Changes to a nanobody designed against a Pirellulaceae cupin domain protein

The target was a cupin domain protein from Pirellulaceae, with this sequence: MSTLAQPGTAIDVGPLGAAFAEASPGILLKTDAMKVRRLIISKGKEIPEHKATGEITVHCIEGNVLFHCLGNSIELTAGKLLYLPAGELHAVTARENSTLLVTMLSAN

The starting nanobody, numbered sequentially along the chain, was: QVQLVESGGGLVQVGGSLRLSCVVSGSISEFNTMGWYRQAPGKRREMVADINFLDDASYAGSVKGRFTISRDNAKKTSYLQMNNVKPEDTGVYYCRLRFKGSYWGQGTQVTVSS

A model of the two together, with the target as the first chain:
């Protein structure tokens, strides 16, 4: 059982700013079709290579990450969004304290 | 000093249920994937299920719909709920933790009897 946003209720996904050190990552929204999750990654940390079973978007809300996928490294800064198909391997390196909003579709 | 300890293996009747647990000790990155693999005698170790830090689970076709992987991050534990077990599920079950390499448990025997 998890706390999930109700339909029609706005979720504040803006930059954490000064609250970054206190914030916890977590699922913001989960339905049968999709999940939305906030990831909080401290400067210098890495998310090692992994994949999702469904399609994802990765939206950088604040900070600076290098997103490693498809043989490339792509810089994501605030306001940038990246799409990956299901099963595509990727990794993340945080160059600054960063918040990412990840939306993942369920695989059918 | 990362260590993985499986528990919950044993003898189970065809059609029955069994729950495996894997407790991780040591300092680990939160951005990890926990998984379960199995090995029957004379066969290669094969993936059964995994679940990553996004709570995104994948299953081998042979267990889909019968097994469920879950994780409890506060307890640093993954669970494999095995339902409607079949003789072909017999084997040694290993938990795996991956975040910059792989860590493996010692394995726990599951034997499905007719």
């Amino acid at each position: 059982m998890s706390t999930l946003a109700q339909p029609g209720t706005a979720i504040d996904v803006g930059p954490l700013g000064a609250a970054f050190a206190e914030a916890s990552p977590g699922i913001l929204l989960k339905t049968d079709a999709m999940k939305v999750r906030r990831l909080i990654i401290s400067k210098g940390k890495e998310i090692p290579e992994h994949k999702a079973t469904g399609e994802i978007t990765v939206h950088c809300i604040e900070g600076n990450v290098l997103f490693h996928c498809l043989g490339n490294s792509i810089e994501l800064t605030a306001g940038k969004l990246l799409y990956l198909p299901a099963g595509e391997l990727h990794a993340v390196t945080a160059r600054e304290n960063s918040t990412l909003l990840v939306t993942m579709l369920s695989a059918n | 000093q990362v260590q993985l300890v499986e528990s919950g293996g044993g003898l189970v009747q065809v059609g029955g249920s069994l729950r495996l647990s894997c407790v991780v000790s040591g300092s680990i990155s939160e951005f990890n994937t926990m998984g379960w693999y199995r090995q029957a005698p004379g066969k290669r170790r094969e993936m059964v299920a995994d679940i990553n830090f996004l709570d995104d689970a994948s299953y081998a076709g042979s267990v889909k719909g019968r097994f469920t992987i879950s994780r409890d991050n506060a307890k640093k534990t993954s669970y494999l709920q095995m339902n409607n077990v079949k003789p072909e599920d017999t084997g040694v079950y290993y938990c795996r933790l991956r975040f910059k390499g792989s860590y493996w448990g010692q394995g726990t025997q599951v034997t499905v009897s007719s």

None of these binders was made or tested, so every structure and effect on binding is a prediction.

The first candidate changed the binder's Asn52 to Leu, Phe53 to Pro and Phe99 to Arg, and was predicted to weaken binding. Asn52, in CDR2, had hydrogen-bonded to the backbone of the target's Lys51, and Phe53 had rested against target Leu39, Ile47 and His50. Phe99, in CDR3, had only grazed target Pro48. Losing both a polar side chain and a buried ring could have been costly, but the variant could not be placed reliably.

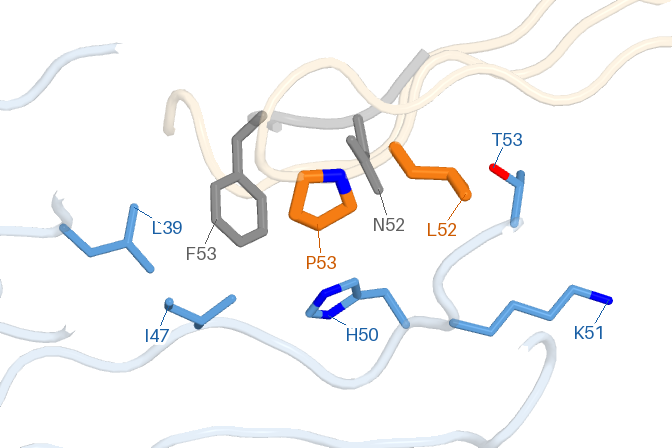
Phe53 to Pro and Asn52 to Leu near target Leu39, Ile47, His50 and Lys51, with old side chains gray, new ones orange and target residues blue. Throughout, dashed lines are the polar contacts of just the one model drawn; the text follows the consensus of the predictions, so the two can differ.

With Phe31 to Pro, Asn52 to Gly and Ala57 to Leu, the modelled interface deteriorated sharply. The Phe31 ring in CDR1 had lain on the target's Ile47, while Ala57 had scarcely reached its Thr53. No dependable pose emerged, though proline and glycine may have disturbed the loops as well as removing contacts.

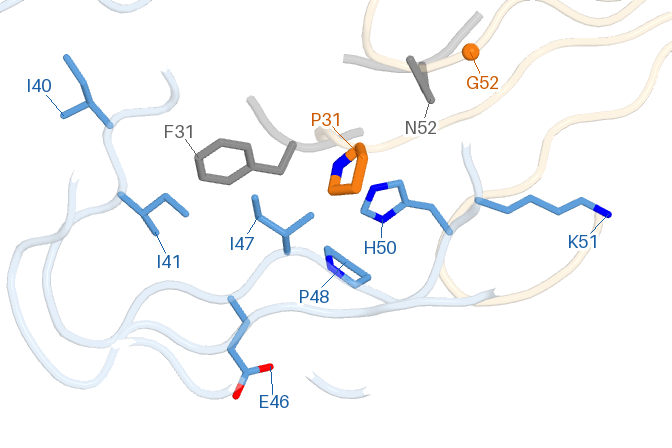
Phe31 to Pro and Asn52 to Gly, with target Ile47, His50 and Lys51.

Asp55 to Gly, on its own, was predicted to impair binding. This CDR2 aspartate had formed a salt bridge with the target's Arg37 and a backbone hydrogen bond with its Lys35. The new pose was uncertain, but I suspect those basic residues favored an acidic partner.

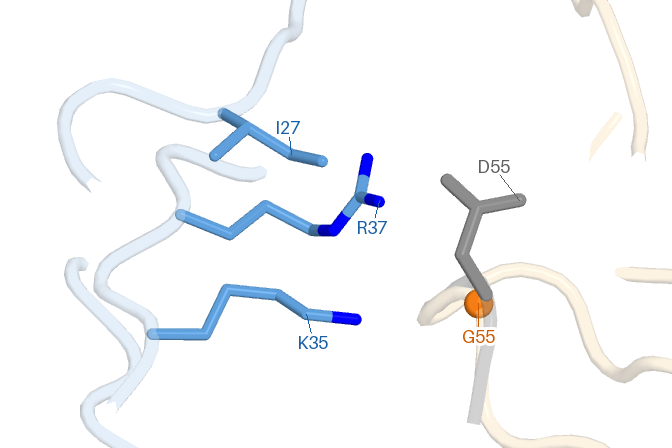
Asp55 to Gly beside target Ile27, Lys35 and Arg37.

A candidate with Phe31 to Trp, Phe53 to Leu and Leu54 to Trp was less likely to bind, by the model. All three original side chains had met the hydrophobic patch around target Leu39 and Ile47. Two tryptophans may have crowded it, although there was no trustworthy complex to inspect.

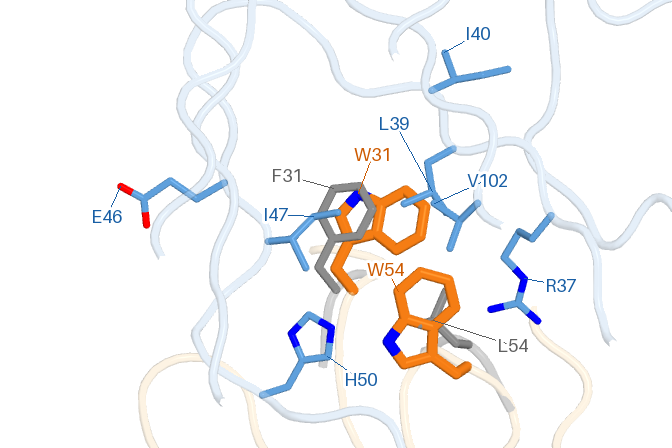
Leu54 to Trp and Phe31 to Trp, with target Arg37, Leu39 and Ile47.

Leu54 to Phe left predicted binding about the same. The leucine had touched target Leu39 and made backbone hydrogen bonds to Lys35 and Arg37, whereas the ring lay against Arg37, Leu39, Val102 and Met104. Binder Phe53 gained a backbone bond to target Arg37, but Asn52 lost its bond to target Lys51. Gains and losses apparently cancelled, and the starting design was kept.

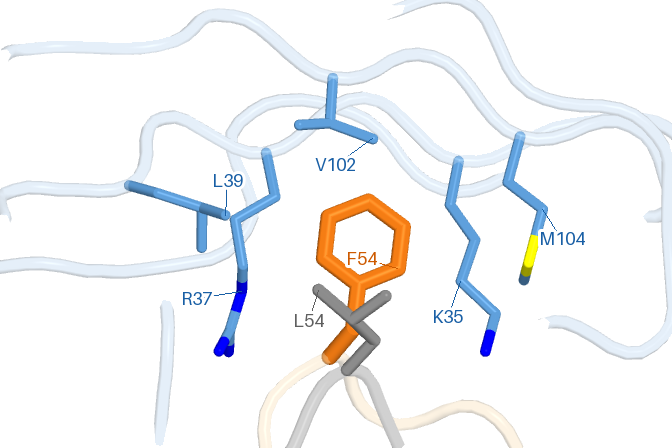
Leu54 to Phe among target Arg37, Leu39, Val102 and Met104.

The modelled interaction got much weaker with Phe31 to Ile, Phe53 to Trp and Asp56 to Tyr. Besides altering both rings on the hydrophobic patch, this removed a CDR2 aspartate that had hydrogen-bonded to the side chain and backbone of target Thr53 and touched Ala52 and Met104. The model found no convincing arrangement.

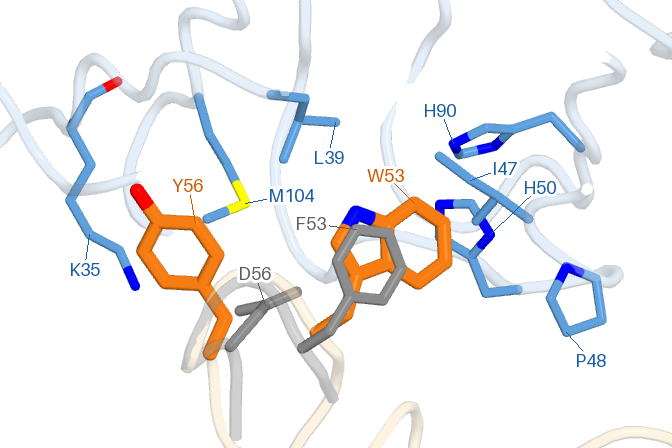
Phe53 to Trp and Asp56 to Tyr, laid onto the earlier design's pose, with target Leu39, Ile47, His50 and Met104.

Glu30 to Val with Asp56 to Tyr was also predicted to weaken binding greatly, again without a reliable pose. Glu30, in CDR1, had only brushed the target's Pro25 and Ile40. Since Tyr56 appeared in both candidates, a bulky ring beside target Thr53 was a reasonable suspect, though it was never tried alone.

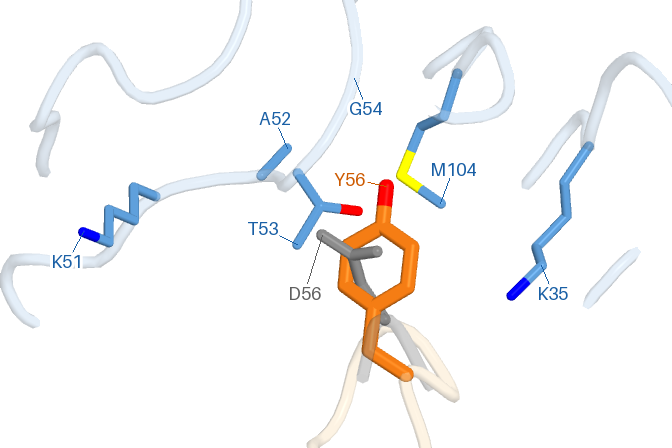
Asp56 to Tyr near target Ala52, Thr53 and Met104.

Phe53 to Leu together with Ser58 to Asp improved the modelled interface. The leucine kept the ring's contacts with target Leu39, Ile47 and His50, so an aromatic group did not seem essential there. Asp58, in CDR2, sat against target Thr53, which the serine had hardly reached, and binder Phe99 settled onto target Pro48. Neither change could take sole credit, and both were carried into the new best design so far.

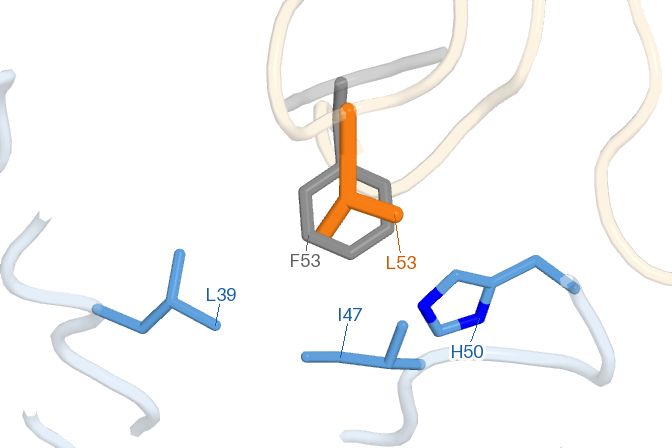
Phe53 to Leu against target Leu39, Ile47 and His50.

Next came Phe31 to Ile, Leu54 to Asp and Asp55 to Tyr, which were predicted to impair binding severely. Phe31 had been touching target Ile41 and Ile47. The CDR2 changes put a charge where leucine had met target Leu39 and removed the one paired with target Arg37. Either could have hurt, but the pose was too uncertain to tell.

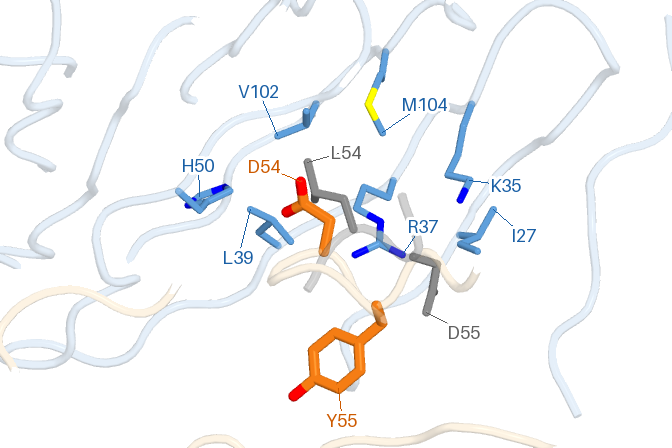
Leu54 to Asp and Asp55 to Tyr, with target Lys35, Arg37 and Leu39.

Ala57 to Leu and Asp58 to Glu made the modelled interaction weaker. Leu57 reached target Thr53 no better than alanine had, and Glu58 only skimmed Lys51 and Thr53, where aspartate had fitted closely against the threonine. Binder Leu53 also lost target Leu39, suggesting that the larger side chains had nudged the loop.

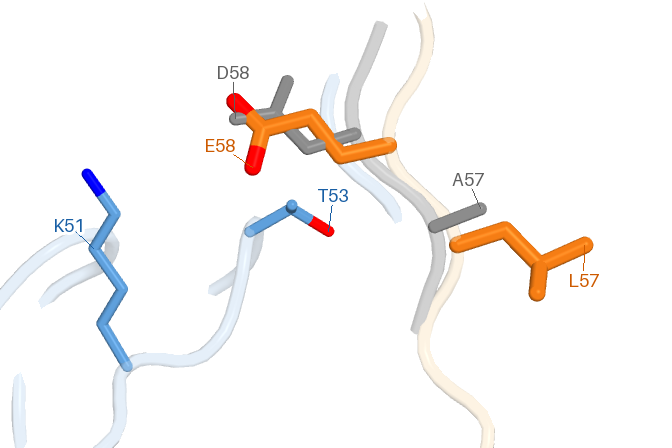
Asp58 to Glu and Ala57 to Leu beside target Lys51 and Thr53.

Glu30 to Tyr alone made the binder far less likely to bind, by the model. The glutamate had made only glancing contact with target Pro25, and the variant had no dependable pose, so the contacts did not explain the drop.

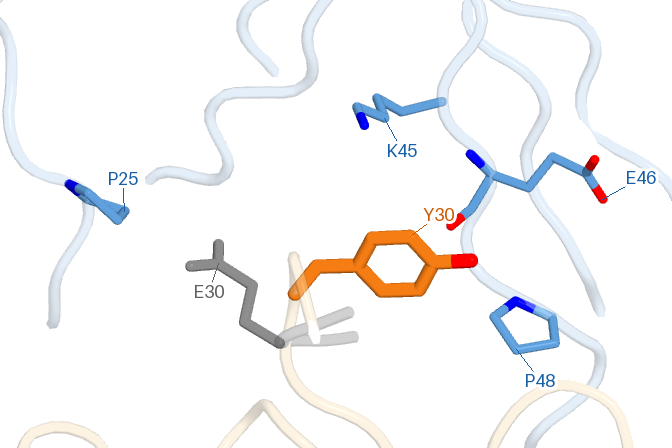
Glu30 to Tyr, laid onto the earlier design's pose, with target Pro25, Lys45, Glu46 and Pro48.

With Phe31 to Tyr, Asp55 to Asn and Phe99 to Trp, the modelled interface deteriorated markedly. Asparagine gave up the charge that had paired with target Arg37, while the other changes enlarged the rings on target Ile47 and Pro48. The lost salt bridge was a plausible cause, but the binder could not be positioned with confidence.

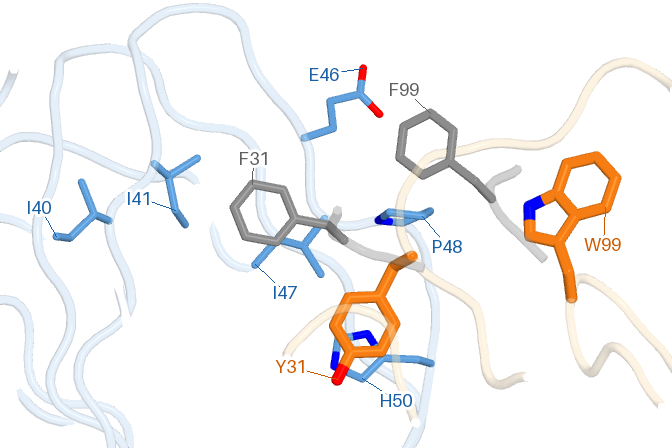
Phe31 to Tyr and Phe99 to Trp near target Ile41, Ile47 and Pro48.

Phe31 to Tyr, Leu53 to Phe and Asp56 to Ser were together predicted to strengthen binding. Tyr31 hydrogen-bonded to the backbone of target Ile40 and touched Pro25, Leu39, Ile40 and Ile47. The restored Phe53 covered the same patch as leucine and added a backbone bond to target Arg37. Ser56 kept the bond to the backbone of target Thr53 and met Ala52, but gave up the side-chain bond and the Met104 contact.

The neighbors shifted too. Binder Leu54 moved from target Leu39 toward Arg37 and His50, both it and Asp55 lost their backbone bonds to target Lys35, and Glu30 closed in on target Pro25. All three changes went into the best design so far.

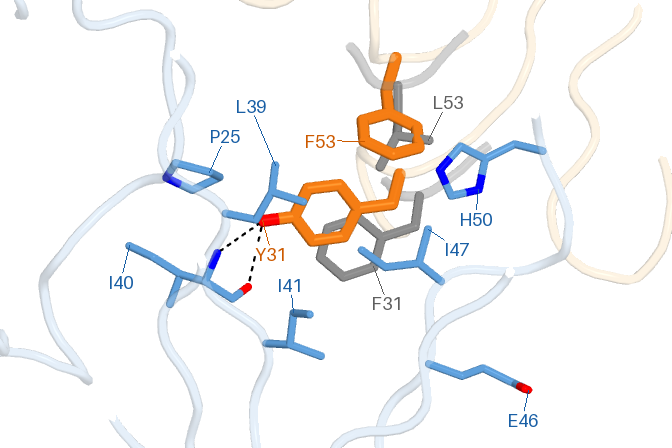
Phe31 to Tyr and Leu53 to Phe, with target Pro25, Leu39, Ile40, Ile47 and His50.

Glu30 to Tyr was then tried on this background, and the modelled interaction got stronger. The ring lay across the target's Pro25 and Gly26, where glutamate had reached only the proline, and binder Tyr31 exchanged its packing against target Ile40 for Ile41. The same change had fared badly before Tyr31, Phe53 and Ser56 were present together, so its value presumably depended on how they seated the loops. Tyr30 was carried forward.

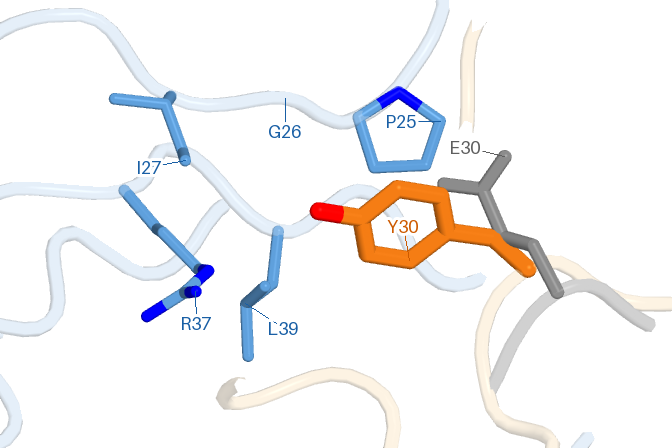
Glu30 to Tyr beside target Pro25, Gly26 and Ile27.

Tyr30 to Val and Tyr31 to Leu were predicted to weaken binding substantially. No credible pose remained, but the smaller side chains probably could not cover the surface from target Pro25 to Ile47, and leucine had no hydroxyl to offer the backbone of target Ile40.

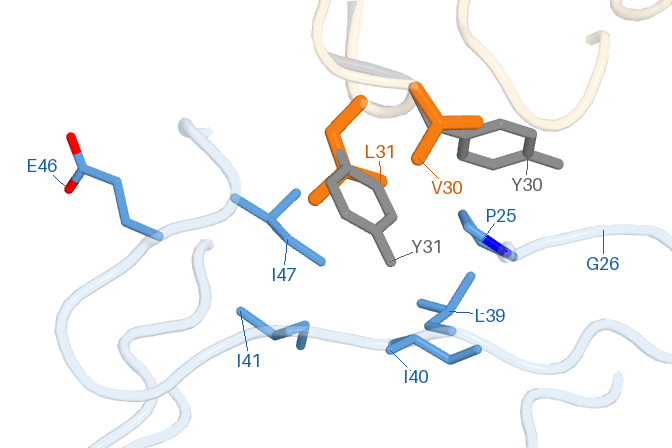
Tyr31 to Leu and Tyr30 to Val, laid onto the earlier design's pose, with target Pro25, Gly26, Ile40 and Ile47.

A candidate with Ser56 to Asp and Lys100 to Arg was less likely to bind, by the model. Asp56 kept the serine's contacts and added a salt bridge to target Lys51, while Arg100, in CDR3, preserved the lysine's salt bridge to target Glu46. However, binder Phe53 and Leu54 both lost backbone hydrogen bonds to target Arg37, which may have outweighed the new charge pair.

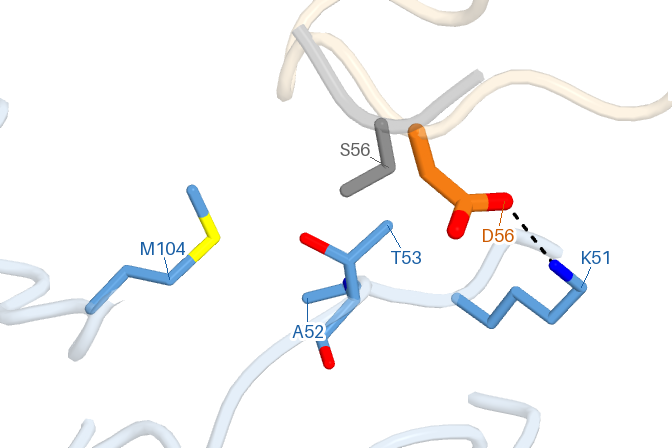
Ser56 to Asp with target Lys51, Ala52, Thr53 and Met104.

Tyr31 to Phe was predicted to impair binding. The ring still met target Leu39, Ile41 and Ile47, but the hydrogen bond to the Ile40 backbone and the contact with Pro25 disappeared. As only the hydroxyl had been removed, this was good evidence that it mattered in this design.

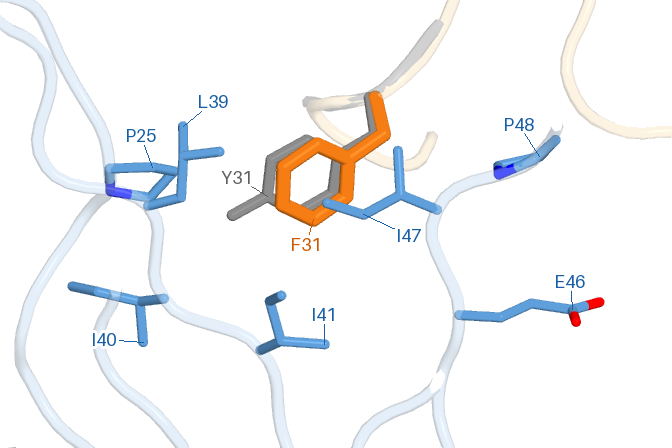
Tyr31 to Phe among target Pro25, Leu39, Ile40, Ile41 and Ile47.

Tyr30 to His with Asp55 to Met made the modelled interaction far weaker. Histidine kept target Pro25 but lost Gly26, and methionine only brushed target Lys35 and Arg37, both of which had formed salt bridges with the aspartate. Binder Tyr31, Phe53 and Phe99 each lost a contact as well, as though the whole interface had loosened.

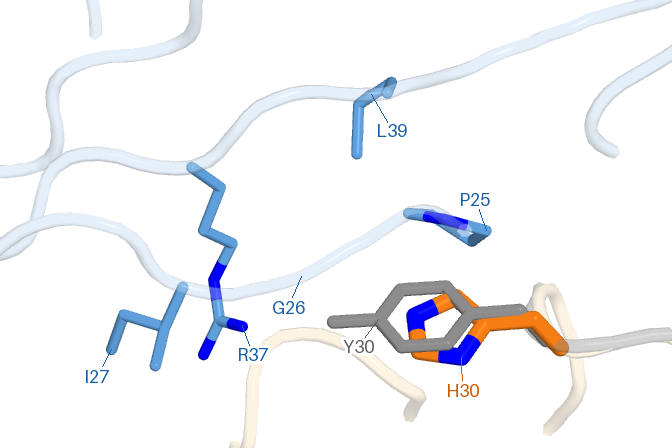
Tyr30 to His near target Pro25, Gly26 and Ile27.

Tyr30 to Trp, Leu54 to Arg and Phe99 to Trp were predicted to impair binding heavily. Leu54 had been lying against target Arg37, His50 and Ala52, so an arginine there may have been repelled. The tryptophans might also have fitted poorly at target Pro25 and Pro48, and without a reliable pose the causes could not be separated.

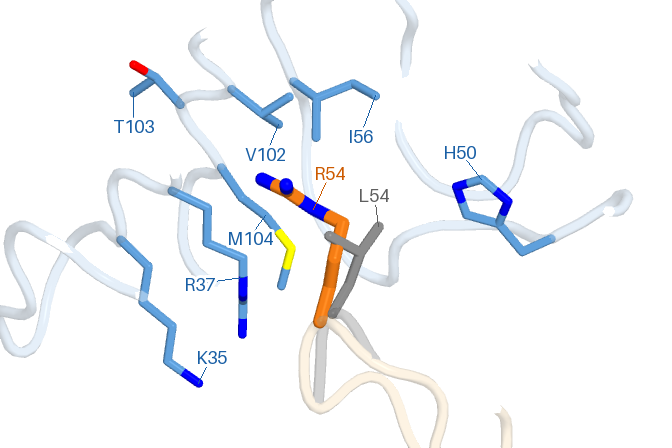
Leu54 to Arg, laid onto the earlier design's pose, with target Lys35, Arg37, His50 and Met104.

The best design overall differed from the start by Glu30 to Tyr, Phe31 to Tyr, Asp56 to Ser and Ser58 to Asp. It was predicted to bind much more strongly, with moderate confidence in the modelled interface. Its sequence was: QVQLVESGGGLVQVGGSLRLSCVVSGSISYYNTMGWYRQAPGKRREMVADINFLDSADYAGSVKGRFTISRDNAKKTSYLQMNNVKPEDTGVYYCRLRFKGSYWGQGTQVTVSS

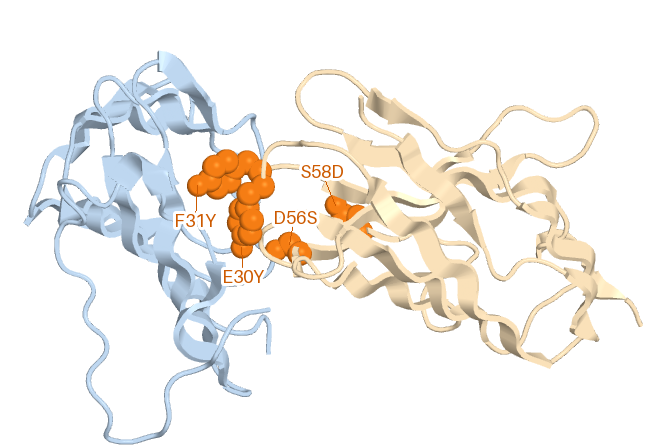
The whole final complex, with the target pale blue, the binder pale orange and the side chains that differ from the start as orange spheres.

For this target, the predictions favored hydrophobic cover over Leu39, Ile41 and Ile47, surrounded by polar contacts. On the binder, that meant tyrosine at 31, with its hydroxyl reaching the target's Ile40 backbone, and phenylalanine or leucine at 53. Tyrosine at 30 helped over target Pro25 and Gly26, but only on the background with Tyr31, Phe53 and Ser56. Position 54 accepted leucine or phenylalanine, and Phe99 sat on target Pro48.

Around that patch, the best design paired binder Asp55 with target Lys35 and Arg37, binder Asp58 with target Lys51, and binder Lys100 with target Glu46. Its Asn52 and Ser56 hydrogen-bonded to the backbone of target Lys51 and Thr53, respectively. The predictions argued most directly against removing the charge at 55 or the hydroxyl at 31. They also disfavored tyrosine at 56, a charge at 54, and proline or tryptophan at the contact positions, although those were only seen alongside other changes.